Target: Response regulatory domain-containing protein from Planctomycetota bacterium.

Target sequence: MKILIIDDDEELIDVLEDLLKTDHEVTCFNDPLKAWEHYQENQDFNVVITDFMMPKLRGDALIAKIFELTPNQSFIVISGFFTKQFTDILKISNAYIQMIKKPLDLFELEKALDSISKIR

Starting minibinder sequence: PSDEENVEVIVEIILEFIRRTRGGRGNLIELYAELKKYINRIKNKKLRRRVRREAVAVVKELYRIMKAQ

Co-folded model of the target and the binder:
């Protein structure tokens, strides 16, 4: 799959890139504004993996921007916490959104990726 | 520490993880993050690339084993 990863934790994205690039085409950003600039030029991603809490542009705001260009974009959202308000908003959307709580577990990540691969 | 010493630590971290989890599940992302600290200390570029590839392969094999349980 073509995977876009957005997380301000540089160590985590380096780890994920190494583990995922053997089976997938991986593009990573540690700056959500630069990720948004890239997405405006290229929307060809099967899934966007994004952290919820990022400086400069929160994950929910990033998701909203991407939905304006690509209403059916699939997401995996990673967070140390999820509020009920946030999860309720995500369930109303028409997009396929998987939520994963930190600390990130490879089994949960691979299960979410497998789920998304069956849609496309 | 020499390149050989960093490789020895990588092997020991993997063996300790296997012993600690004893057929249960551990966090494989955290395992690889720890391995990467020592991979990044390897000075010889060809060795570092090879060790990185092998460490990823080990983590993926552990994933397959743990998934099947």

All structures here were computed, so every effect on binding is a prediction rather than a measurement.

## Variant 1

G26M+I29H+Y32N greatly weakened predicted binding and left no reliable pose. In the parent, binder loop residue Gly26 only grazed target Phe107, but on helix 2, Ile29 packed against target Leu104, Asp105 and Leu106. Binder Tyr32 lay across target Val15, Asp18 and Leu19, hydrogen-bonding to Asp18. Polar replacements probably suited this largely hydrophobic surface poorly.

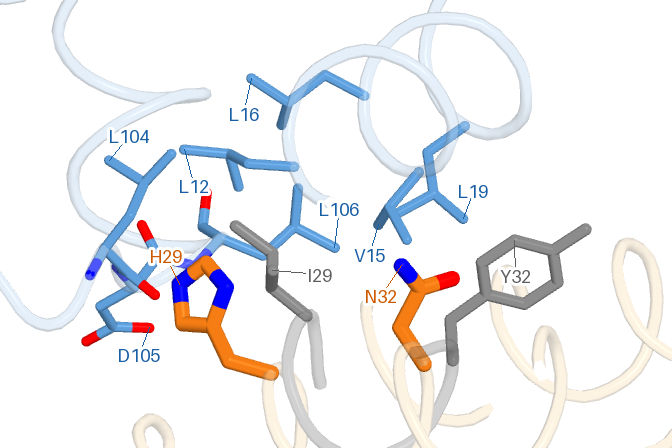
I29H and Y32N overlaid on the parent's pose near target Val15, Leu19 and Leu106, with old side chains gray, new ones orange and target residues blue. In every panel, a dashed line is a polar contact in that particular model; the text goes by what most predictions agree on, which may be fewer bonds.

## Variant 2

With L28Y+K36R, the binder's modelled hold loosened. On helix 2, Leu28 had contacted target Leu106 and Phe107, whereas tyrosine kept only Leu106. Arg36 retained the lysine's salt bridge to target Asp18 and swapped a backbone hydrogen bond to Asp14 for a salt bridge. Despite new polar contacts with target Glu110, binder Val56, Val59 and Met66 lost their packing, suggesting that helix 3 sat less snugly.

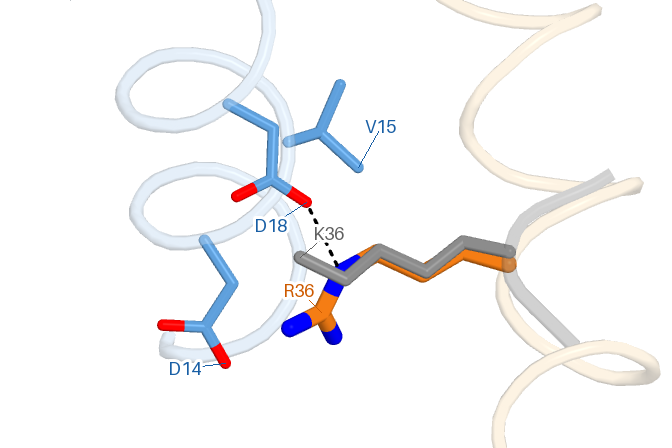
K36R beside target Asp14, Val15 and Asp18.

## Variant 3

Making I29V+K36R+Y63A lowered predicted binding. Binder Tyr63, on helix 3, had rested against target Leu106, Phe107 and Glu110, a patch alanine scarcely reached. Val29 lost target Asp105, and binder Arg25, Leu28 and Met66 came off target Phe107, though Lys67 moved onto it. Arg36 again paired with target Asp14 and Asp18, apparently too little to offset the lost packing.

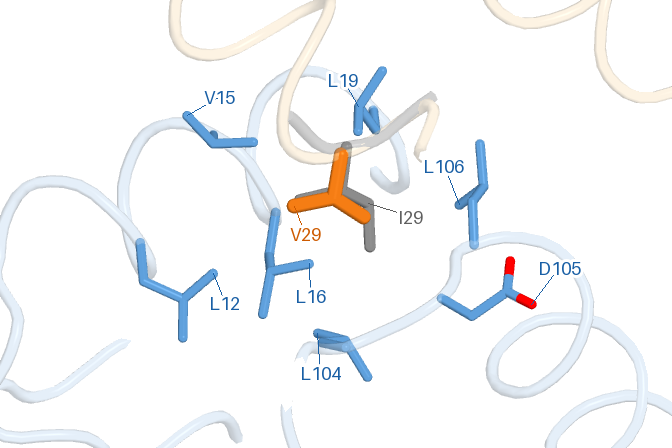
I29V near target Leu104, Asp105 and Leu106.

## Variant 4

N27Q+K36N+Y63W likely made a far looser binder than the parent, with no dependable placement. Binder loop residue Asn27 had hydrogen-bonded to the backbone of target Leu104, a bond that a longer amide might misalign. Asn36 lacked the charge to pair with target Asp18, and Trp63 may have been too bulky for the tyrosine's site.

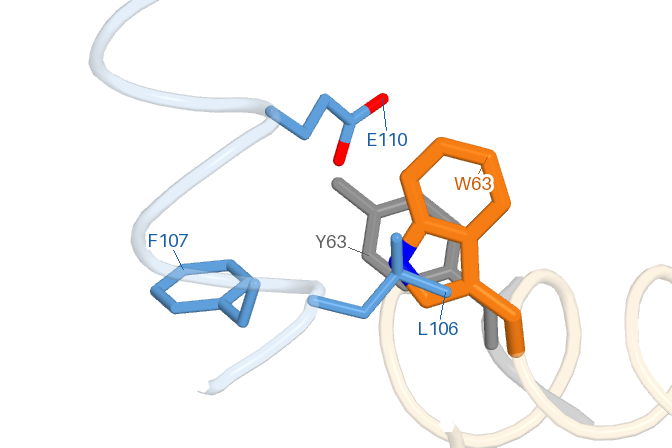
Y63W beside target Leu106, Phe107 and Glu110.

## Variant 5

For L28F+Y63M, the prediction was a looser binder than the parent. Binder Phe28 kept target Leu106 but lost Phe107, as tyrosine had, hinting that a ring fitted worse than branched leucine. Met63 still met target Leu106 and Phe107 but not Glu110. Binder Val59 and Met66 also lost their packing, while Lys67 gained target Phe107.

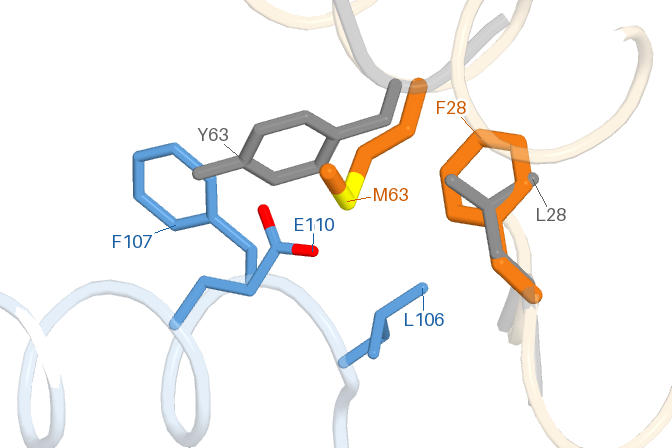
Y63M and L28F near target Leu106, Phe107 and Glu110.

## Variant 6

Computed binding under V56T+Y63F+K67T was severely impaired, and no convincing complex emerged. Along binder helix 3, Val56 had leaned on target Asp18, while Lys67 only brushed target Phe107. Phe63 kept the ring but dropped the hydroxyl, which may have mattered beside target Glu110, though the threonines could equally have been responsible.

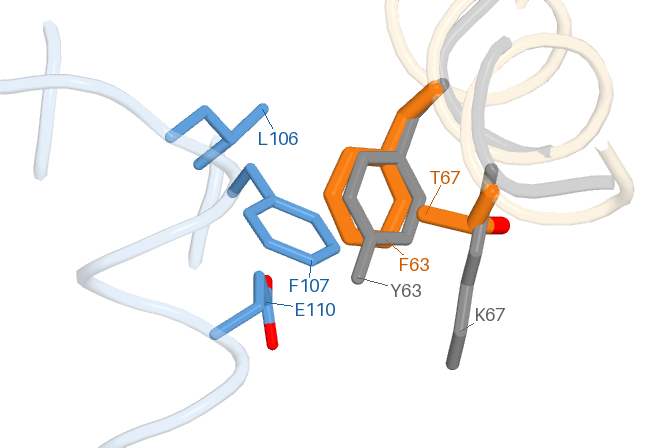
Y63F and K67T near target Leu106, Phe107 and Glu110.

## Variant 7

Y32W+K67L sharply weakened predicted binding, leaving the pose uncertain. Binder Lys67 had little contact to lose, so Trp32 was the likelier cause. An indole is larger than a phenol and may not have reproduced the tyrosine's fit over target Val15 and Leu19 or its hydrogen bond to Asp18.

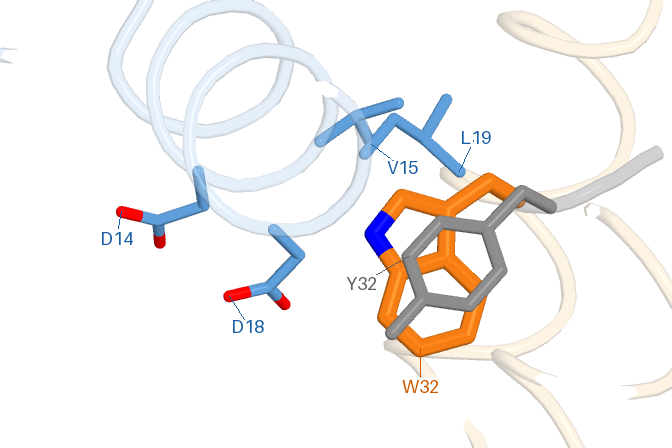
Y32W beside target Val15, Asp18 and Leu19.

## Variant 8

With P1M+K37R, the modelled hold tightened, and this variant became the parent. On binder helix 2, Lys37 had made no lasting contact, but arginine formed a salt bridge with target Glu11. Neighbouring Lys36 gave up its hydrogen bond to the backbone of target Asp14. Binder residue 1 stayed out of the interface, so arginine's longer reach was the plausible explanation, although it was not tested alone.

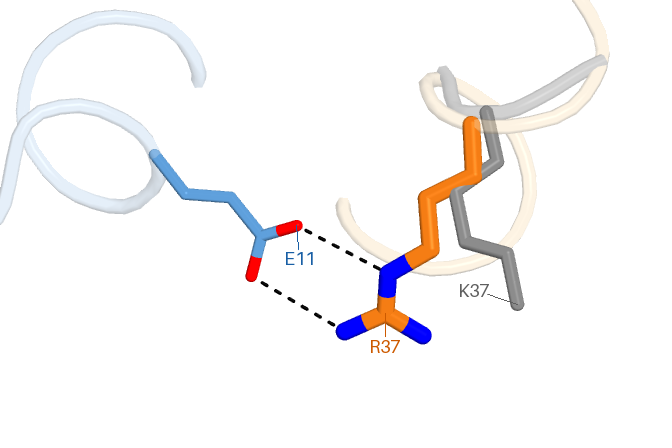
K37R beside target Glu11.

## Variant 9

Adding L15K+V58A raised predicted binding, and both mutations were carried forward. Neither binder position, on helices 1 and 3 respectively, engaged the target steadily before or after. Binder Lys60 picked up packing against target Thr22, but that contact came and went between models. The contacts did not really explain this gain.

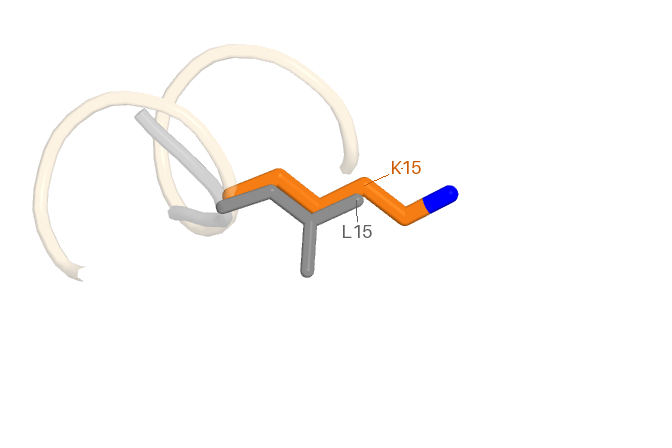
L15K, with no target residue near enough to draw.

## Variant 10

Y32I+Y63W was predicted to make a much looser binder than the parent, without a settled pose. Isoleucine kept binder position 32 hydrophobic but offered neither a broad ring nor a hydroxyl for target Asp18. Tryptophan again may have crowded target Leu106 and Phe107. Hydrophobicity alone seemed insufficient to replace this pair of tyrosines.

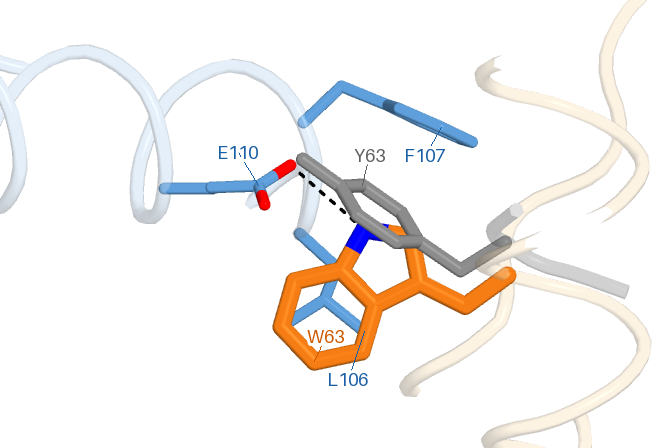
Y63W near target Leu106, Phe107 and Glu110.

## Variant 11

K36M+V59Q+Y63I came out as likely far looser than the parent and could not be placed reliably. Met36 removed the binder's charge opposite target Asp18, and Gln59 put a polar amide where helix 3 had touched target Leu19 through valine. Ile63 took away the ring beside target Phe107. Any of these could have contributed.

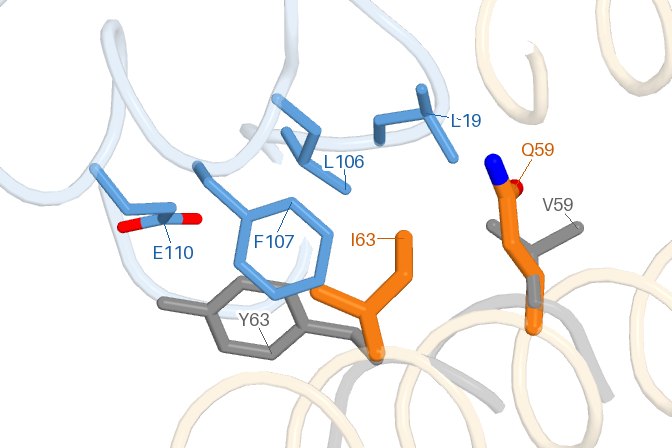
Y63I and V59Q overlaid on the parent's pose near target Leu19, Leu106 and Phe107.

## Variant 12

Predicted binding under I29W+M66V was badly impaired, with no trustworthy pose. Tryptophan was probably too large for the space binder Ile29 occupied against target Leu104 and Leu106. On helix 3, a short valine may also have failed to reach target Phe107 as Met66 had.

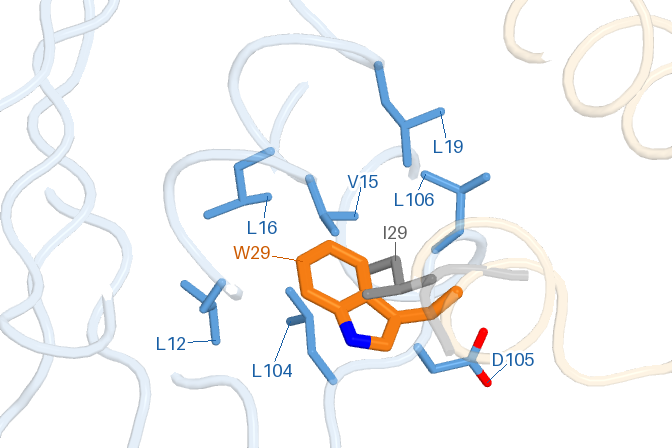
I29W among target Val15, Leu19, Leu104 and Leu106.

## Variant 13

L35A+R52Q+K67L strengthened predicted binding and gave the next parent. On binder helix 3, Arg52 had only skimmed target Asp18, whereas glutamine packed against it and formed a hydrogen bond. Leu67 settled onto target Phe107, a natural partner for an aliphatic side chain, which also pointed to Trp32 as the problem in variant 7. Binder position 35, on helix 2, made no stable contact either way. The individual contributions were not separated.

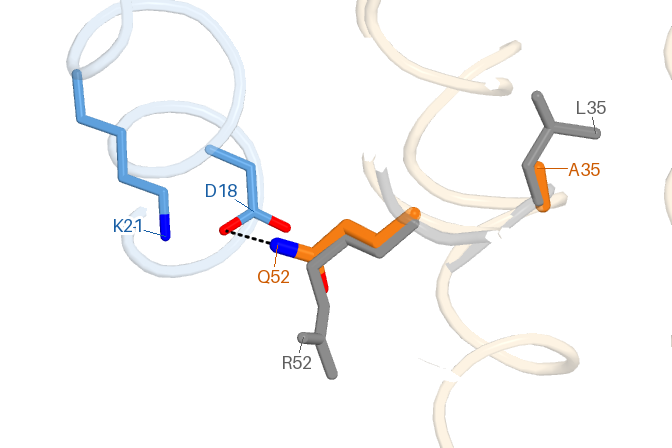
R52Q and L35A with target Asp18 and Lys21.

## Variant 14

With N27Q+R37E, the computed hold loosened greatly. Binder Gln27 lost the hydrogen bond to the backbone of target Leu104, and nearby Ile29 slipped off target Asp105. Glu37 lost the salt bridge to target Glu11, as expected from reversing the charge. Both amide length and charge may have mattered.

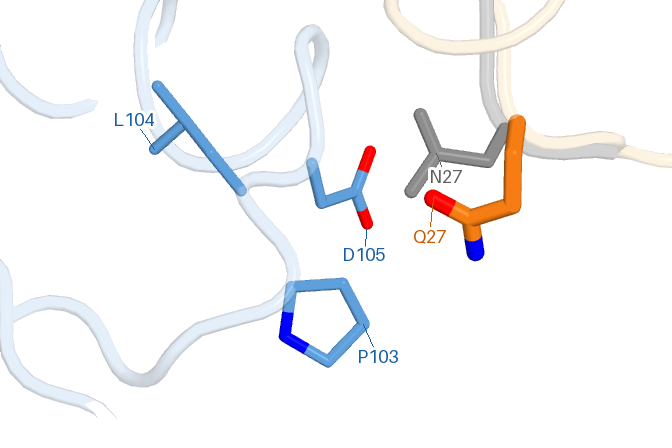
N27Q beside target Pro103, Leu104 and Asp105.

## Variant 15

Making L28Q+L67V sent predicted binding steeply down. Binder Val67 still contacted target Phe107, but Gln28 lost that ring and kept only target Leu106. A new salt bridge from binder Arg25 to target Asp105 did not compensate. Placing a polar amide against the hydrophobic patch was probably the larger cost.

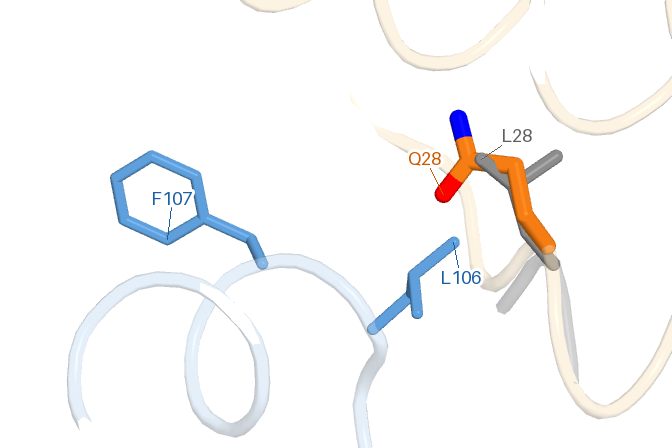
L28Q beside target Leu106 and Phe107.

## Variant 16

G26N+I29E likely made the binder far looser than the parent, and its position on the target was unresolved. Glu29 would have put a carboxylate against target Leu104 and Leu106, close to acidic Asp105. Replacing Gly26 may also have restricted the binder loop that presented Asn27.

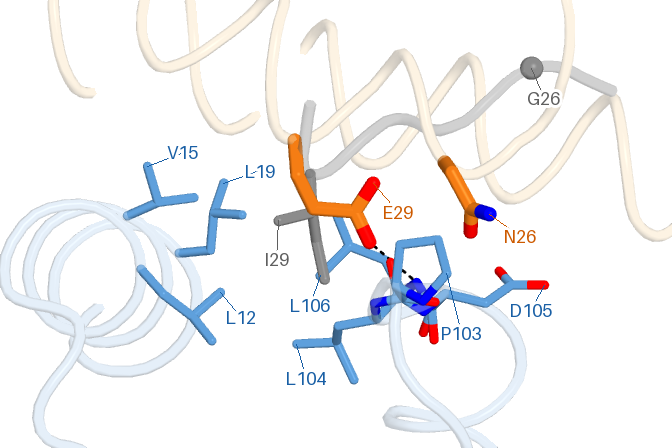
I29E and G26N near target Leu104, Asp105 and Leu106.

## Variant 17

For A33G+Y63E, the prediction was a much looser binder than the parent. Binder Glu63 packed only against target Leu106 and brought negative charge close to Glu110, probably repelling it. Binder Leu28 also lost target Phe107. Ala33 had only glancing contact with target Glu11 and Val15, but glycine could have destabilized helix 2.

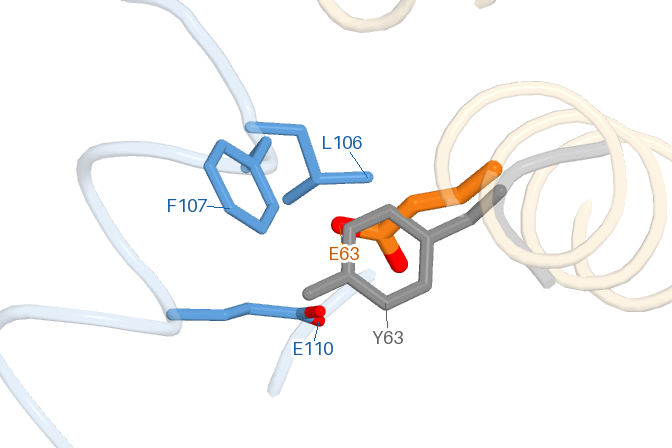
Y63E beside target Leu106, Phe107 and Glu110.

## Variant 18

Modelled binding under L28Q+Y32E was heavily impaired, with no well-defined pose. Glutamine again replaced the binder leucine that covered target Leu106 and Phe107. Glu32 removed the ring over target Val15 and Leu19 and would have faced Asp18 with a like charge, plausibly compounding the loss.

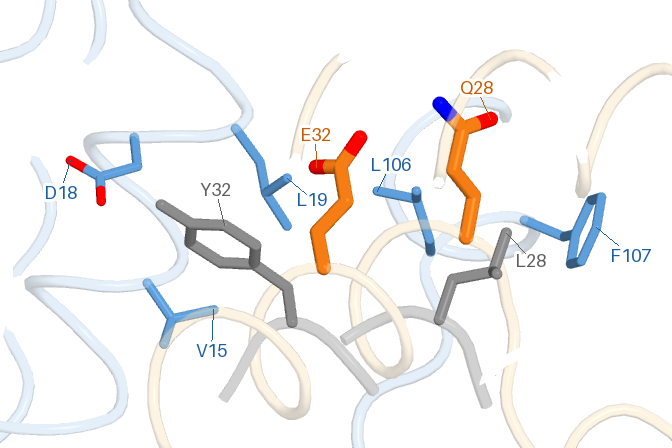
Y32E and L28Q overlaid on the parent's pose near target Asp18, Leu19, Leu106 and Phe107.

## The final design

The best design was variant 13, carrying P1M+L15K+L35A+K37R+R52Q+V58A+K67L. It was predicted to bind far better than the start, with a confidently modelled interface.

Final sequence: MSDEENVEVIVEIIKEFIRRTRGGRGNLIELYAEAKRYINRIKNKKLRRRVQREAVAAVKELYRIMLAQ

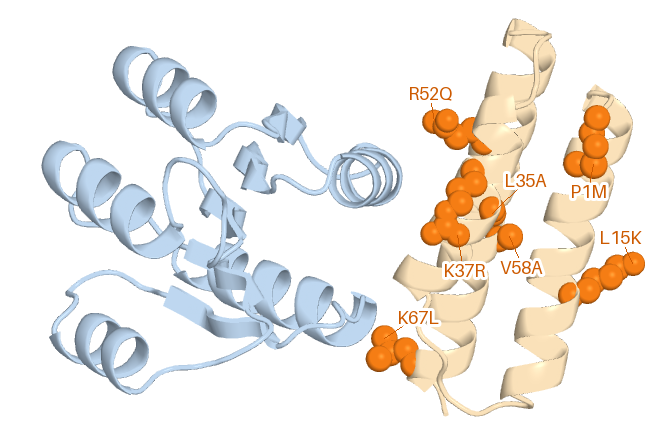
The final complex, with the target pale blue, the binder pale orange and side chains that differ from the start as orange spheres.

The predictions favored a binder that covered the target's hydrophobic surface with closely fitting side chains. Aliphatic Leu28 and Ile29, aromatic Tyr63, and nonpolar Met66 and Leu67 surrounded the target stretch from Leu104 to Phe107. Binder Tyr32 covered target Val15 and, with Val59, Leu19.

Around that core, the favored designs matched target acids with positive charges or hydrogen-bond donors: binder Arg37 for target Glu11, Lys60 for target Asp23, and Tyr32, Lys36 and Gln52 for target Asp18. The short amide of binder Asn27 met the backbone of target Leu104.

Because mutations always came in groups, the lessons for single positions remain inferences. Still, the predictions argued against replacing binder Tyr32 or Tyr63, even with another aromatic, against rings or polar groups at binder positions 28 and 29, and against acidic side chains facing the target's acids.